The starting design is an antibody Fv, modelled against the antibiotic biosynthesis monooxygenase of Trinickia symbiotica.

Target sequence: MNNSLLNYTVLVEFRIKPEGLAKFESLAAEAAQVSVANEPGCQRYDILHDRNDPCRVLLYEIYADEEAFNAHLDASHTKSFLAAIKDLVESQKKGQRLVRIGANGKDV

Starting design: VH: EVQLVESGGGVVQPGGSLRLSCVASGFTSNKQASNWVRQAPGKGLEWVAFVRYGSKSRYYAESVRGRFTISRDDSKNTVFLQMDSLRPEDTAIYYCAKDAGGSGDYGGPSDLDHWGQGTLVTVSS VL: QSALTQPASVSGSPGQSITISCTGTTSDVGSNYFASWYQQHPGKAPKAIIFDVDKRPSGISNRFSGSKFGNTASLTISGLQAEDEADYYCAADANGDTVLFGGGTKVTVL

This is the structural model for those sequences.
């Protein structure tokens, strides 16, 4: 069994105010870069938006385990990100916690 | 059956110390964030402190920062609140509460789905 | 001194619907917070009745519903019953590292 398939996956959805979208994307890109670079347990952090509605943004995040995700939530860069986006978000759905039961891909 | 049982409350003089414990049983996982919430006589609920599973970070209400210390022993499903330099305004029922998990994950644990029955702390001379 | 403002009291007659408001400030809770609601009968521990703005925990009557518009969350109790007489608190996280409670609303059933 390939244990890399048992990661702790989180999917978070935001609706961003249109006037805040460019700033949100910049802040999210920085948060993603810092998380992957500085957190040993952050394995992936993708920023997506709905092809038909750019204000519907999803974060697709993979952590080694739940402890790694909790360390991410406690990280100063994460708290700074959440504080910075407070007034940019129109609404947010709670993050989904997922088990990745299959993963296939090519290096990019 | 899921239960949270607090203990360690009592009567103490101002400047004294108490250590509260909260033992969890019946949960399918010990990975919920753990909170202390207090209620002074005749008053509303006040959040005191929380800690996430597997984390070194501790969070406190401004009213208790520097005097109270939250900790957890996950092998025993137990959360502690060390209360030092107690003041009369710390008099309250102290509840242990646990976050539902999977909700509020970008933010603090605001969905407190399980509560103990509380333990009374009285600070008077 | 709560950052979540609730009315001190709300009353209604059996069978009526009542609504309790919970208004947050942007500086304390942000523009999009997830409200939760707790019921407390005298001498009892609080009990969760609404999570994530509008989700009911298992075992909570569908007479309880939640909603949110802007910075104001609302709890609605339909078909008011004598057992609904209690104190009600909203709560939300603040800035990712603290939890705030509203001041509480006493519901009286006339």
């Amino acid at each position: 069994m390939n244990n890399s398939l048992l990661n702790y996956t989180v999917l978070v959805e935001f609706r961003i105010k249109p006037e805040g979208l460019a700033k949100f994307e910049s802040l999210a890109a920085e948060a993603a870069q810092v998380s992957v670079a500085n957190e040993p347990g952050c394995q992936r952090y993708d920023i997506l938006h709905d092809r038909n509605d750019p204000c519907r943004v999803l974060l697709y995040e993979i952590y080694a385990d739940e402890e790694a995700f909790n360390a991410h939530l406690d990280a100063s860069h994460t708290k700074s990100f959440l504080a910075a986006i407070k007034d940019l978000v129109e609404s947010q759905k709670k993050g989904q916690r997922l088990v990745r039961i299959g993963a296939n891909g090519k290096d990019v | 059956e899921v239960q949270l049982v607090e203990s360690g409350g009592g009567v103490v003089q101002p400047g004294g110390s108490l250590r509260l414990s909260c033992v969890a049983s019946g949960f399918t996982s010990n990975k919920q964030a753990s909170n202390w919430v207090r209620q002074a006589p005749g008053k509303g609920l006040e959040w005191v402190a929380f800690v996430r599973y597997g984390s070194k970070s501790r969070y406190y209400a401004e009213s208790v920062r520097g005097r109270f210390t939250i900790s957890r022993d996950d092998s025993k499903n137990t959360v502690f609140l060390q209360m030092d330099s107690l003041r009369p305004e710390d008099t309250a029922i102290y509840y242990c509460a646990k976050d539902a998990g999977g909700s509020g994950d970008y933010g603090g644990p605001s969905d407190l789905d399980h509560w103990g029955q509380g333990t009374l702390v009285t600070v008077s001379s | 001194q709560s950052a979540l403002t609730q009315p001190a009291s709300v009353s209604g007659s059996p069978g009526q619907s009542i609504t309790i408001s919970c208004t947050g400030t942007t500086s304390d809770v942000g523009s999009n917070y997830f409200a939760s609601w707790y019921q407390q009968h005298p001498g009892k521990a609080p009990k969760a009745i609404i999570f994530d703005v509008d989700k009911r925990p298992s075992g909570i009557s569908n007479r309880f519903s939640g909603s949110k518009f802007g910075n104001t969350a609302s709890l609605t109790i339909s078909g008011l019953q004598a057992e609904d007489e209690a104190d009600y608190y909203c709560a939300a996280d603040a800035n990712g590292d603290t939890v705030l409670f509203g001041g509480g609303t006493k519901v009286t059933v006339l």

Residues are numbered sequentially along each chain, not by an antibody scheme. Heavy-chain CDR-H2 gathers around the target's helical Asp74, while CDR-H3 places Tyr106 in a pocket between strands and helices. The light chain lies along the target's Val89 to Lys94. All structures and outcomes here are computed predictions, and none has been measured in a lab.

## Round 1: Asp105 and Gly96

Heavy-chain Asp105 hydrogen-bonds to the target's Gly95 backbone, and light-chain Gly96 has no steady contact. What do heavy-chain D105G and light-chain G96I do?

Prediction: Predicted affinity rises, making this the current lead. Gly105 only grazes the target, but Ile96 rests against its Leu73 and Leu82. Covering those leucines plausibly helps, though either replacement could be responsible.

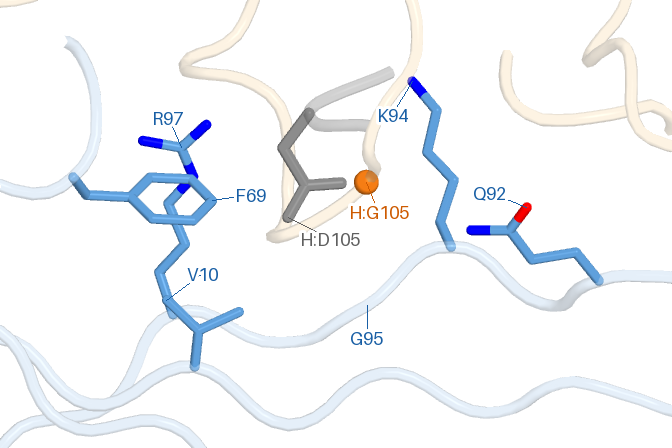
Heavy-chain D105G near target Phe69 and Gly95, with the old side chain gray, the new orange and target residues blue. Here and below, any dashes link polar atoms that lie close in one sampled model; the text goes by what most predictions agree on, which may be fewer bonds.

## Round 2: Tyr106 and Ile96

Heavy-chain Tyr106 sits among target Val12, Leu73 and Leu82, hydrogen-bonding to Glu61 and His72. Light-chain Ile96 shares those leucines. How do heavy-chain Y106R and light-chain I96K fare?

Prediction: Predicted affinity falls, and the lead stays. No reliable pose emerges, but positive charges probably suit this largely nonpolar patch poorly.

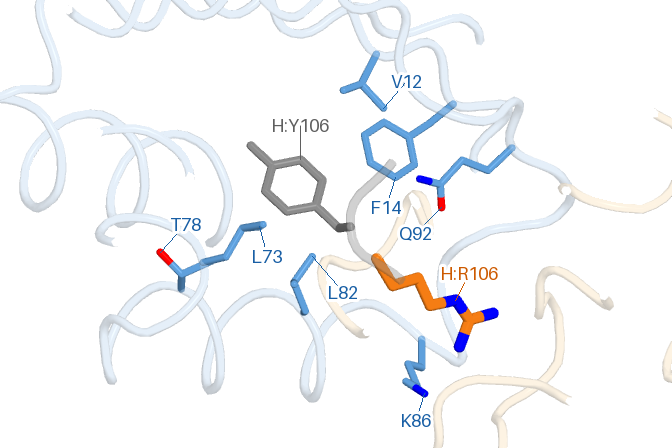
Heavy-chain Y106R with target Val12, Leu73 and Leu82.

## Round 3: Tyr106 and Ala94

Heavy-chain Tyr106 occupies the pocket, while light-chain Ala94 brushes target Lys86. What about heavy-chain Y106M with light-chain A94Q?

Prediction: Predicted affinity holds about level, so the lead is unchanged. Met106 meets target Phe14, Leu82 and Gln92, and Gln94 makes no lasting contact. Nonpolar packing may compensate for the tyrosine's lost hydrogen bonds.

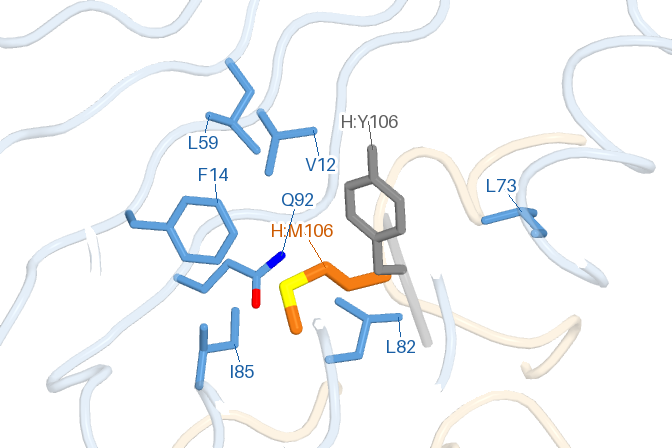
Heavy-chain Y106M with target Phe14, Leu82 and Gln92.

## Round 4: Across three loops

Heavy-chain Tyr59 hydrogen-bonds to target Asp74 and Lys79, heavy-chain Gly102 and Gly104 skim target Arg97, and light-chain Asp52 touches target Lys94. What follows from heavy-chain Y59R, G102A and G104R plus light-chain D52P?

Prediction: Predicted affinity falls sharply, and the variant is dropped. Its placement is uncertain, though losing the tyrosine's bonds or putting arginine near Arg97 could contribute.

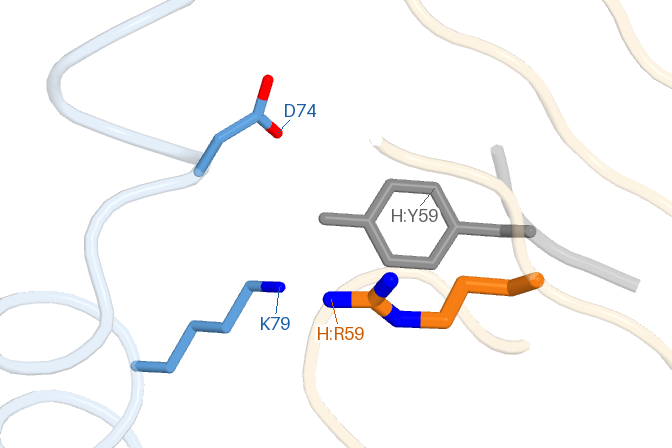
Heavy-chain Y59R with target Asp74 and Lys79.

## Round 5: Tyr59 and Gly101

Heavy-chain Tyr59 bridges target Asp74 and Lys79, and heavy-chain Gly101 bonds through its backbone to target Arg97. What happens with Y59I and G101L?

Prediction: The lead stays, as predicted affinity falls steeply with no dependable pose. Isoleucine cannot make the tyrosine's hydrogen bonds, and leucine may crowd CDR-H3.

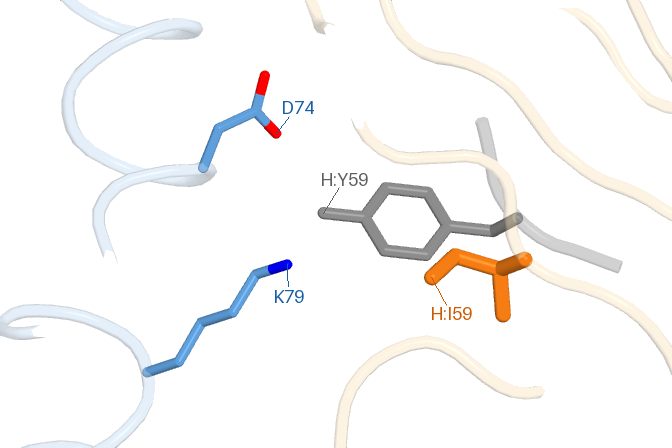
Heavy-chain Y59I with target Asp74 and Lys79.

## Round 6: CDR-H3 and CDR-L1

Consider heavy-chain A100P and G107E with light-chain S31K and Y33F. Of the old residues, only Ser31 has a steady contact, a hydrogen bond to the target's Val89 backbone. Which way does this go?

Prediction: Predicted affinity rises, and all four carry forward. Glu107 lies against target Lys94 and bonds to the Gly95 backbone, while light-chain Asn32 gains contact with target Gln92. Pro100 and Phe33 make no steady contact, and Lys31 sits near the like-charged target Lys17. An acid beside Lys94 is a plausible benefit, but it is not tested alone.

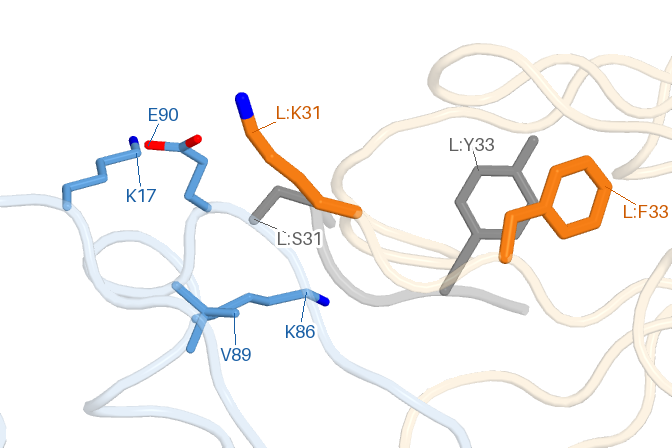
Light-chain S31K and Y33F with target Lys17 and Val89.

## Round 7: Gly102 and Asp97

Heavy-chain Gly102 lightly touches target Tyr8, Glu66 and Arg97, and light-chain Asp97 has no regular partner. What comes of heavy-chain G102D and light-chain D97T?

Prediction: The pair joins the lead as predicted affinity rises. Asp102 keeps the same faint contacts, Thr97 meets target Lys79, and light-chain Asn32 loses its bond to target Gln92. These shifts do not clearly explain the gain.

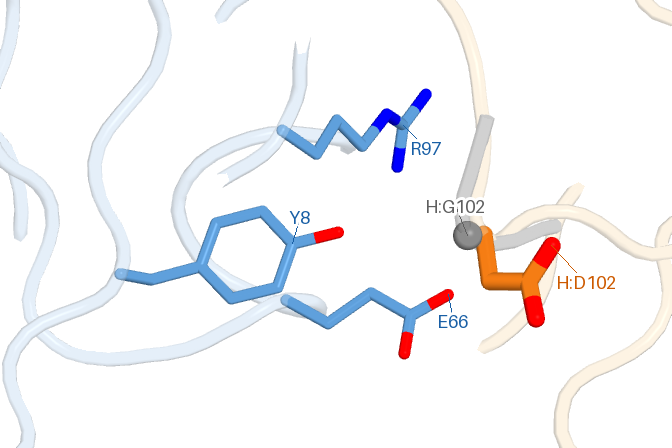
Heavy-chain G102D with target Tyr8, Glu66 and Arg97.

## Round 8: CDR-H2 and CDR-H3

In the heavy chain, Gly54 grazes target Glu67, the Ser103 and Gly104 backbones bond to target Arg97, and Tyr106 occupies the pocket. How do G54Y, S103Y, G104T and Y106M perform?

Prediction: A large fall in predicted affinity leaves the lead in place. No pose is trustworthy, but since Y106M was tolerated earlier, added bulk elsewhere is the likelier cause.

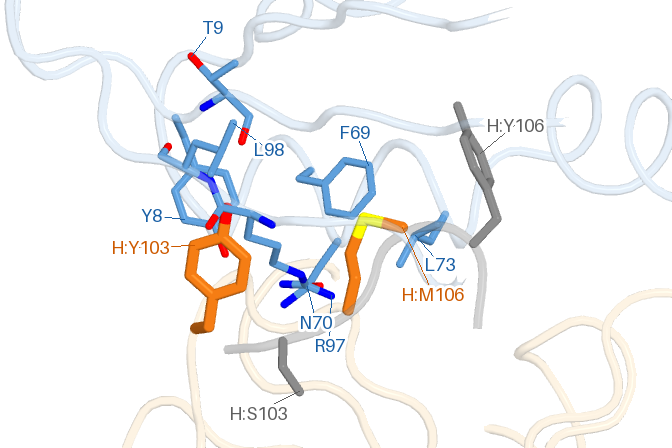
Heavy-chain Y106M and S103Y, overlaid on the earlier pose, with target Tyr8, Leu73 and Arg97.

## Round 9: Around Gly105

Heavy-chain Asp102 and Gly105 touch the target lightly, heavy-chain Ser103 bonds to target Arg97, and light-chain Val99 lacks steady contact. What do heavy-chain D102G, S103G and G105W with light-chain V99A bring?

Prediction: Predicted affinity falls heavily, and none is kept. Trp105 reaches target Val12, Phe14 and Leu59 and bonds to Glu61, but heavy-chain Tyr106 loses its packing against target Glu61 and its hold on His72. The two rings probably compete for one pocket.

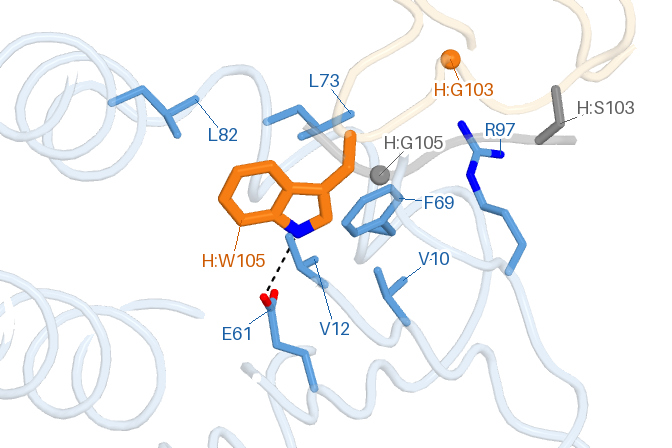
Heavy-chain G105W and S103G with target Val12, Glu61 and Arg97.

## Round 10: Asp99 and Gly101

Heavy-chain Asp99 has no stable target contact, and the Gly101 backbone bonds to target Arg97. What is the effect of heavy-chain D99N and G101E?

Prediction: Predicted affinity rises, giving a new lead. Heavy-chain Asp102 gains a hydrogen bond to target Tyr8, while light-chain Asn95 loses one to target Lys86. Glu101 and Asp102 both sit near target Glu66, where repulsion would be expected, so the contacts explain this only partly.

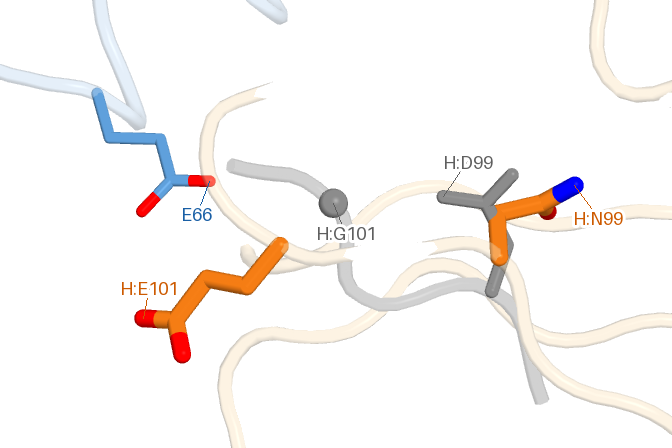
Heavy-chain G101E and D99N with target Glu66.

## Round 11: Tyr53 and Lys31

Heavy-chain Tyr53 leans on target Glu67 and bonds through its backbone to Asn70. Light-chain Lys31 neighbors target Lys17. What happens with heavy-chain Y53F and light-chain K31R?

Prediction: Predicted affinity falls far below that of the lead, which stays. Both replacements are conservative, and without a credible pose the cause is unclear.

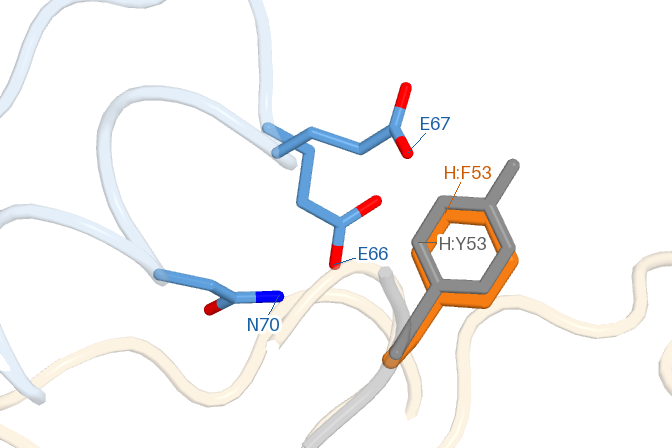
Heavy-chain Y53F, overlaid on the earlier pose, with target Glu67 and Asn70.

## Round 12: CDR-H2 and CDR-L1

Heavy-chain Tyr53 and Ser57 contact target Glu67 and Asp74 respectively, while light-chain Ser27 and Asp28 brush target Lys86. What about heavy-chain Y53Q and S57Q with light-chain S27D and D28N?

Prediction: The set is discarded after a steep fall in predicted affinity and an unsettled pose. Losing Tyr53 is a suspect shared with the previous round, and glutamine may crowd Asp74.

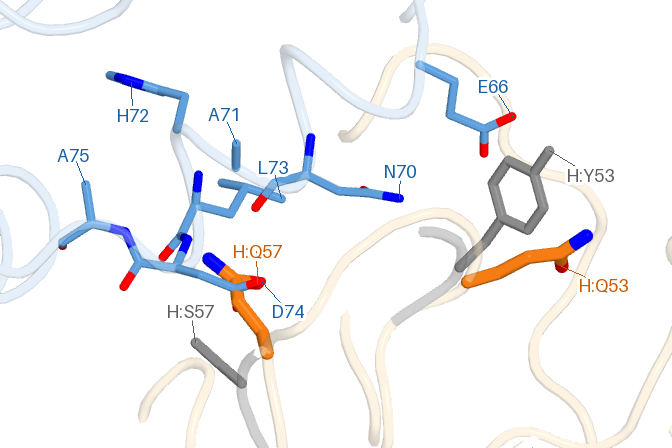
Heavy-chain S57Q and Y53Q, overlaid on the earlier pose, with target Asn70 and Asp74.

## Round 13: Both chains

Heavy-chain Ser57, Gly104 and Glu107 engage target Asp74, Arg97 and Lys94 respectively, and light-chain Ala94 skims target Lys86. Where do heavy-chain S57K, G104W and E107Y plus light-chain A94E take the design?

Prediction: Predicted affinity falls greatly, so the lead holds. The variant cannot be placed reliably. Tryptophan may distort the loop, and tyrosine removes a charge that complements Lys94.

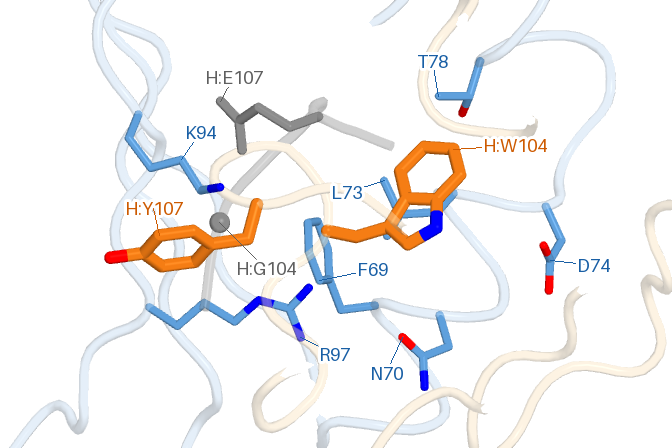
Heavy-chain G104W and E107Y, overlaid on the earlier pose, with target Phe69, Lys94 and Arg97.

## Round 14: Ser55 and Asn32

Heavy-chain Ser55 hydrogen-bonds to target Asp74. Light-chain Asn32 bonds to the target's Glu90 backbone and touches Ser91. How do heavy-chain S55H and light-chain N32R fare?

Prediction: Neither is kept, because predicted affinity falls sharply. The pose is uncertain, but larger side chains may not fit where these small polar ones bond.

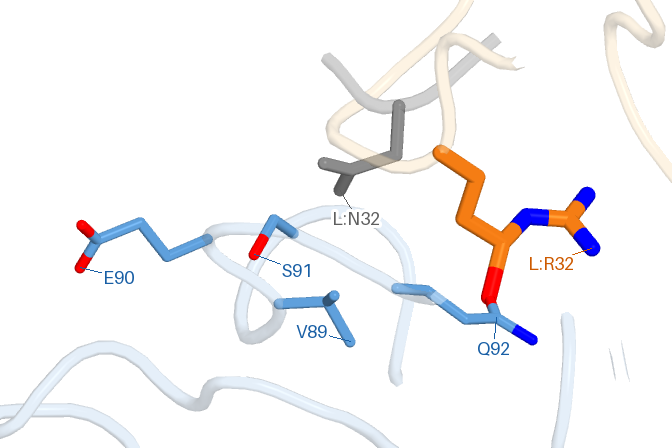
Light-chain N32R with target Glu90 and Ser91.

## Round 15: Asp102 and Gly105

Heavy-chain Asp102 bonds to target Tyr8, and heavy-chain Gly105 grazes target Val12 and Phe69. What do D102G and G105W do as a pair?

Prediction: Predicted affinity falls by a wide margin, and the lead stands. Gly102 loses Tyr8, and Trp105 meets target Val12, Phe14 and Leu59. Heavy-chain Tyr106 loses packing against target Glu61 and His72, and heavy-chain Glu107 loses its bond to target Gly95. Crowding again seems likely, although G105W is never tested without D102G.

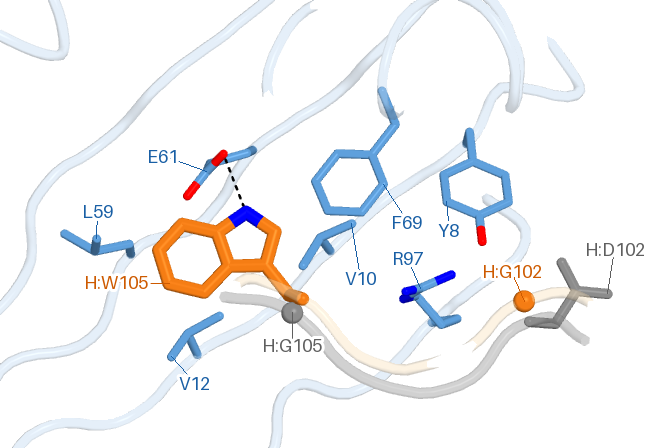
Heavy-chain G105W and D102G with target Tyr8, Val12 and Leu59.

## What the target wants

The best design is the lead from round 10, with predicted affinity far above the start. It carries heavy-chain D99N, A100P, G101E, G102D, D105G and G107E, and light-chain S31K, Y33F, G96I and D97T.

Final design: VH: EVQLVESGGGVVQPGGSLRLSCVASGFTSNKQASNWVRQAPGKGLEWVAFVRYGSKSRYYAESVRGRFTISRDDSKNTVFLQMDSLRPEDTAIYYCAKNPEDSGGYEGPSDLDHWGQGTLVTVSS VL: QSALTQPASVSGSPGQSITISCTGTTSDVGKNFFASWYQQHPGKAPKAIIFDVDKRPSGISNRFSGSKFGNTASLTISGLQAEDEADYYCAADANITTVLFGGGTKVTVL

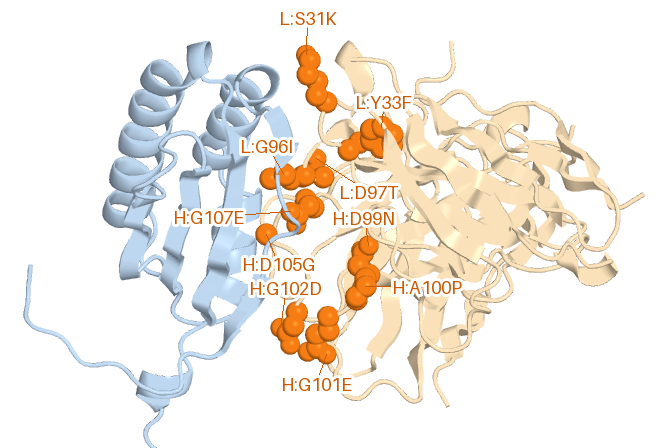
The final complex, with the target pale blue, the binder pale orange and side chains that differ from the start as orange spheres.

The predictions favor nonpolar cover for target Leu73 and Leu82, supplied by light-chain Ile96 and heavy-chain Tyr106. That tyrosine also bonds to target Glu61 and His72, though methionine appears tolerable in its place. Around target Asp74, they favor the heavy-chain Arg52 salt bridge, small Ser55 and Ser57, and hydrogen-bonding Tyr59, with Tyr53 nearby.

Target Lys94 is best served in these models by acids: heavy-chain Glu107 and Asp111 and light-chain Asp52. Alongside, compact, polar light-chain Asn32 and aromatic Phe34 follow the target's strand. Heavy-chain positions 103 to 105 do best small, with the first two offering their backbones to target Arg97.

Because every replacement came in company, the cautions are inferences: avoid positive charges on the leucine patch, bulky residues just before heavy-chain Tyr106, and replacements that disturb the CDR-H2 contacts.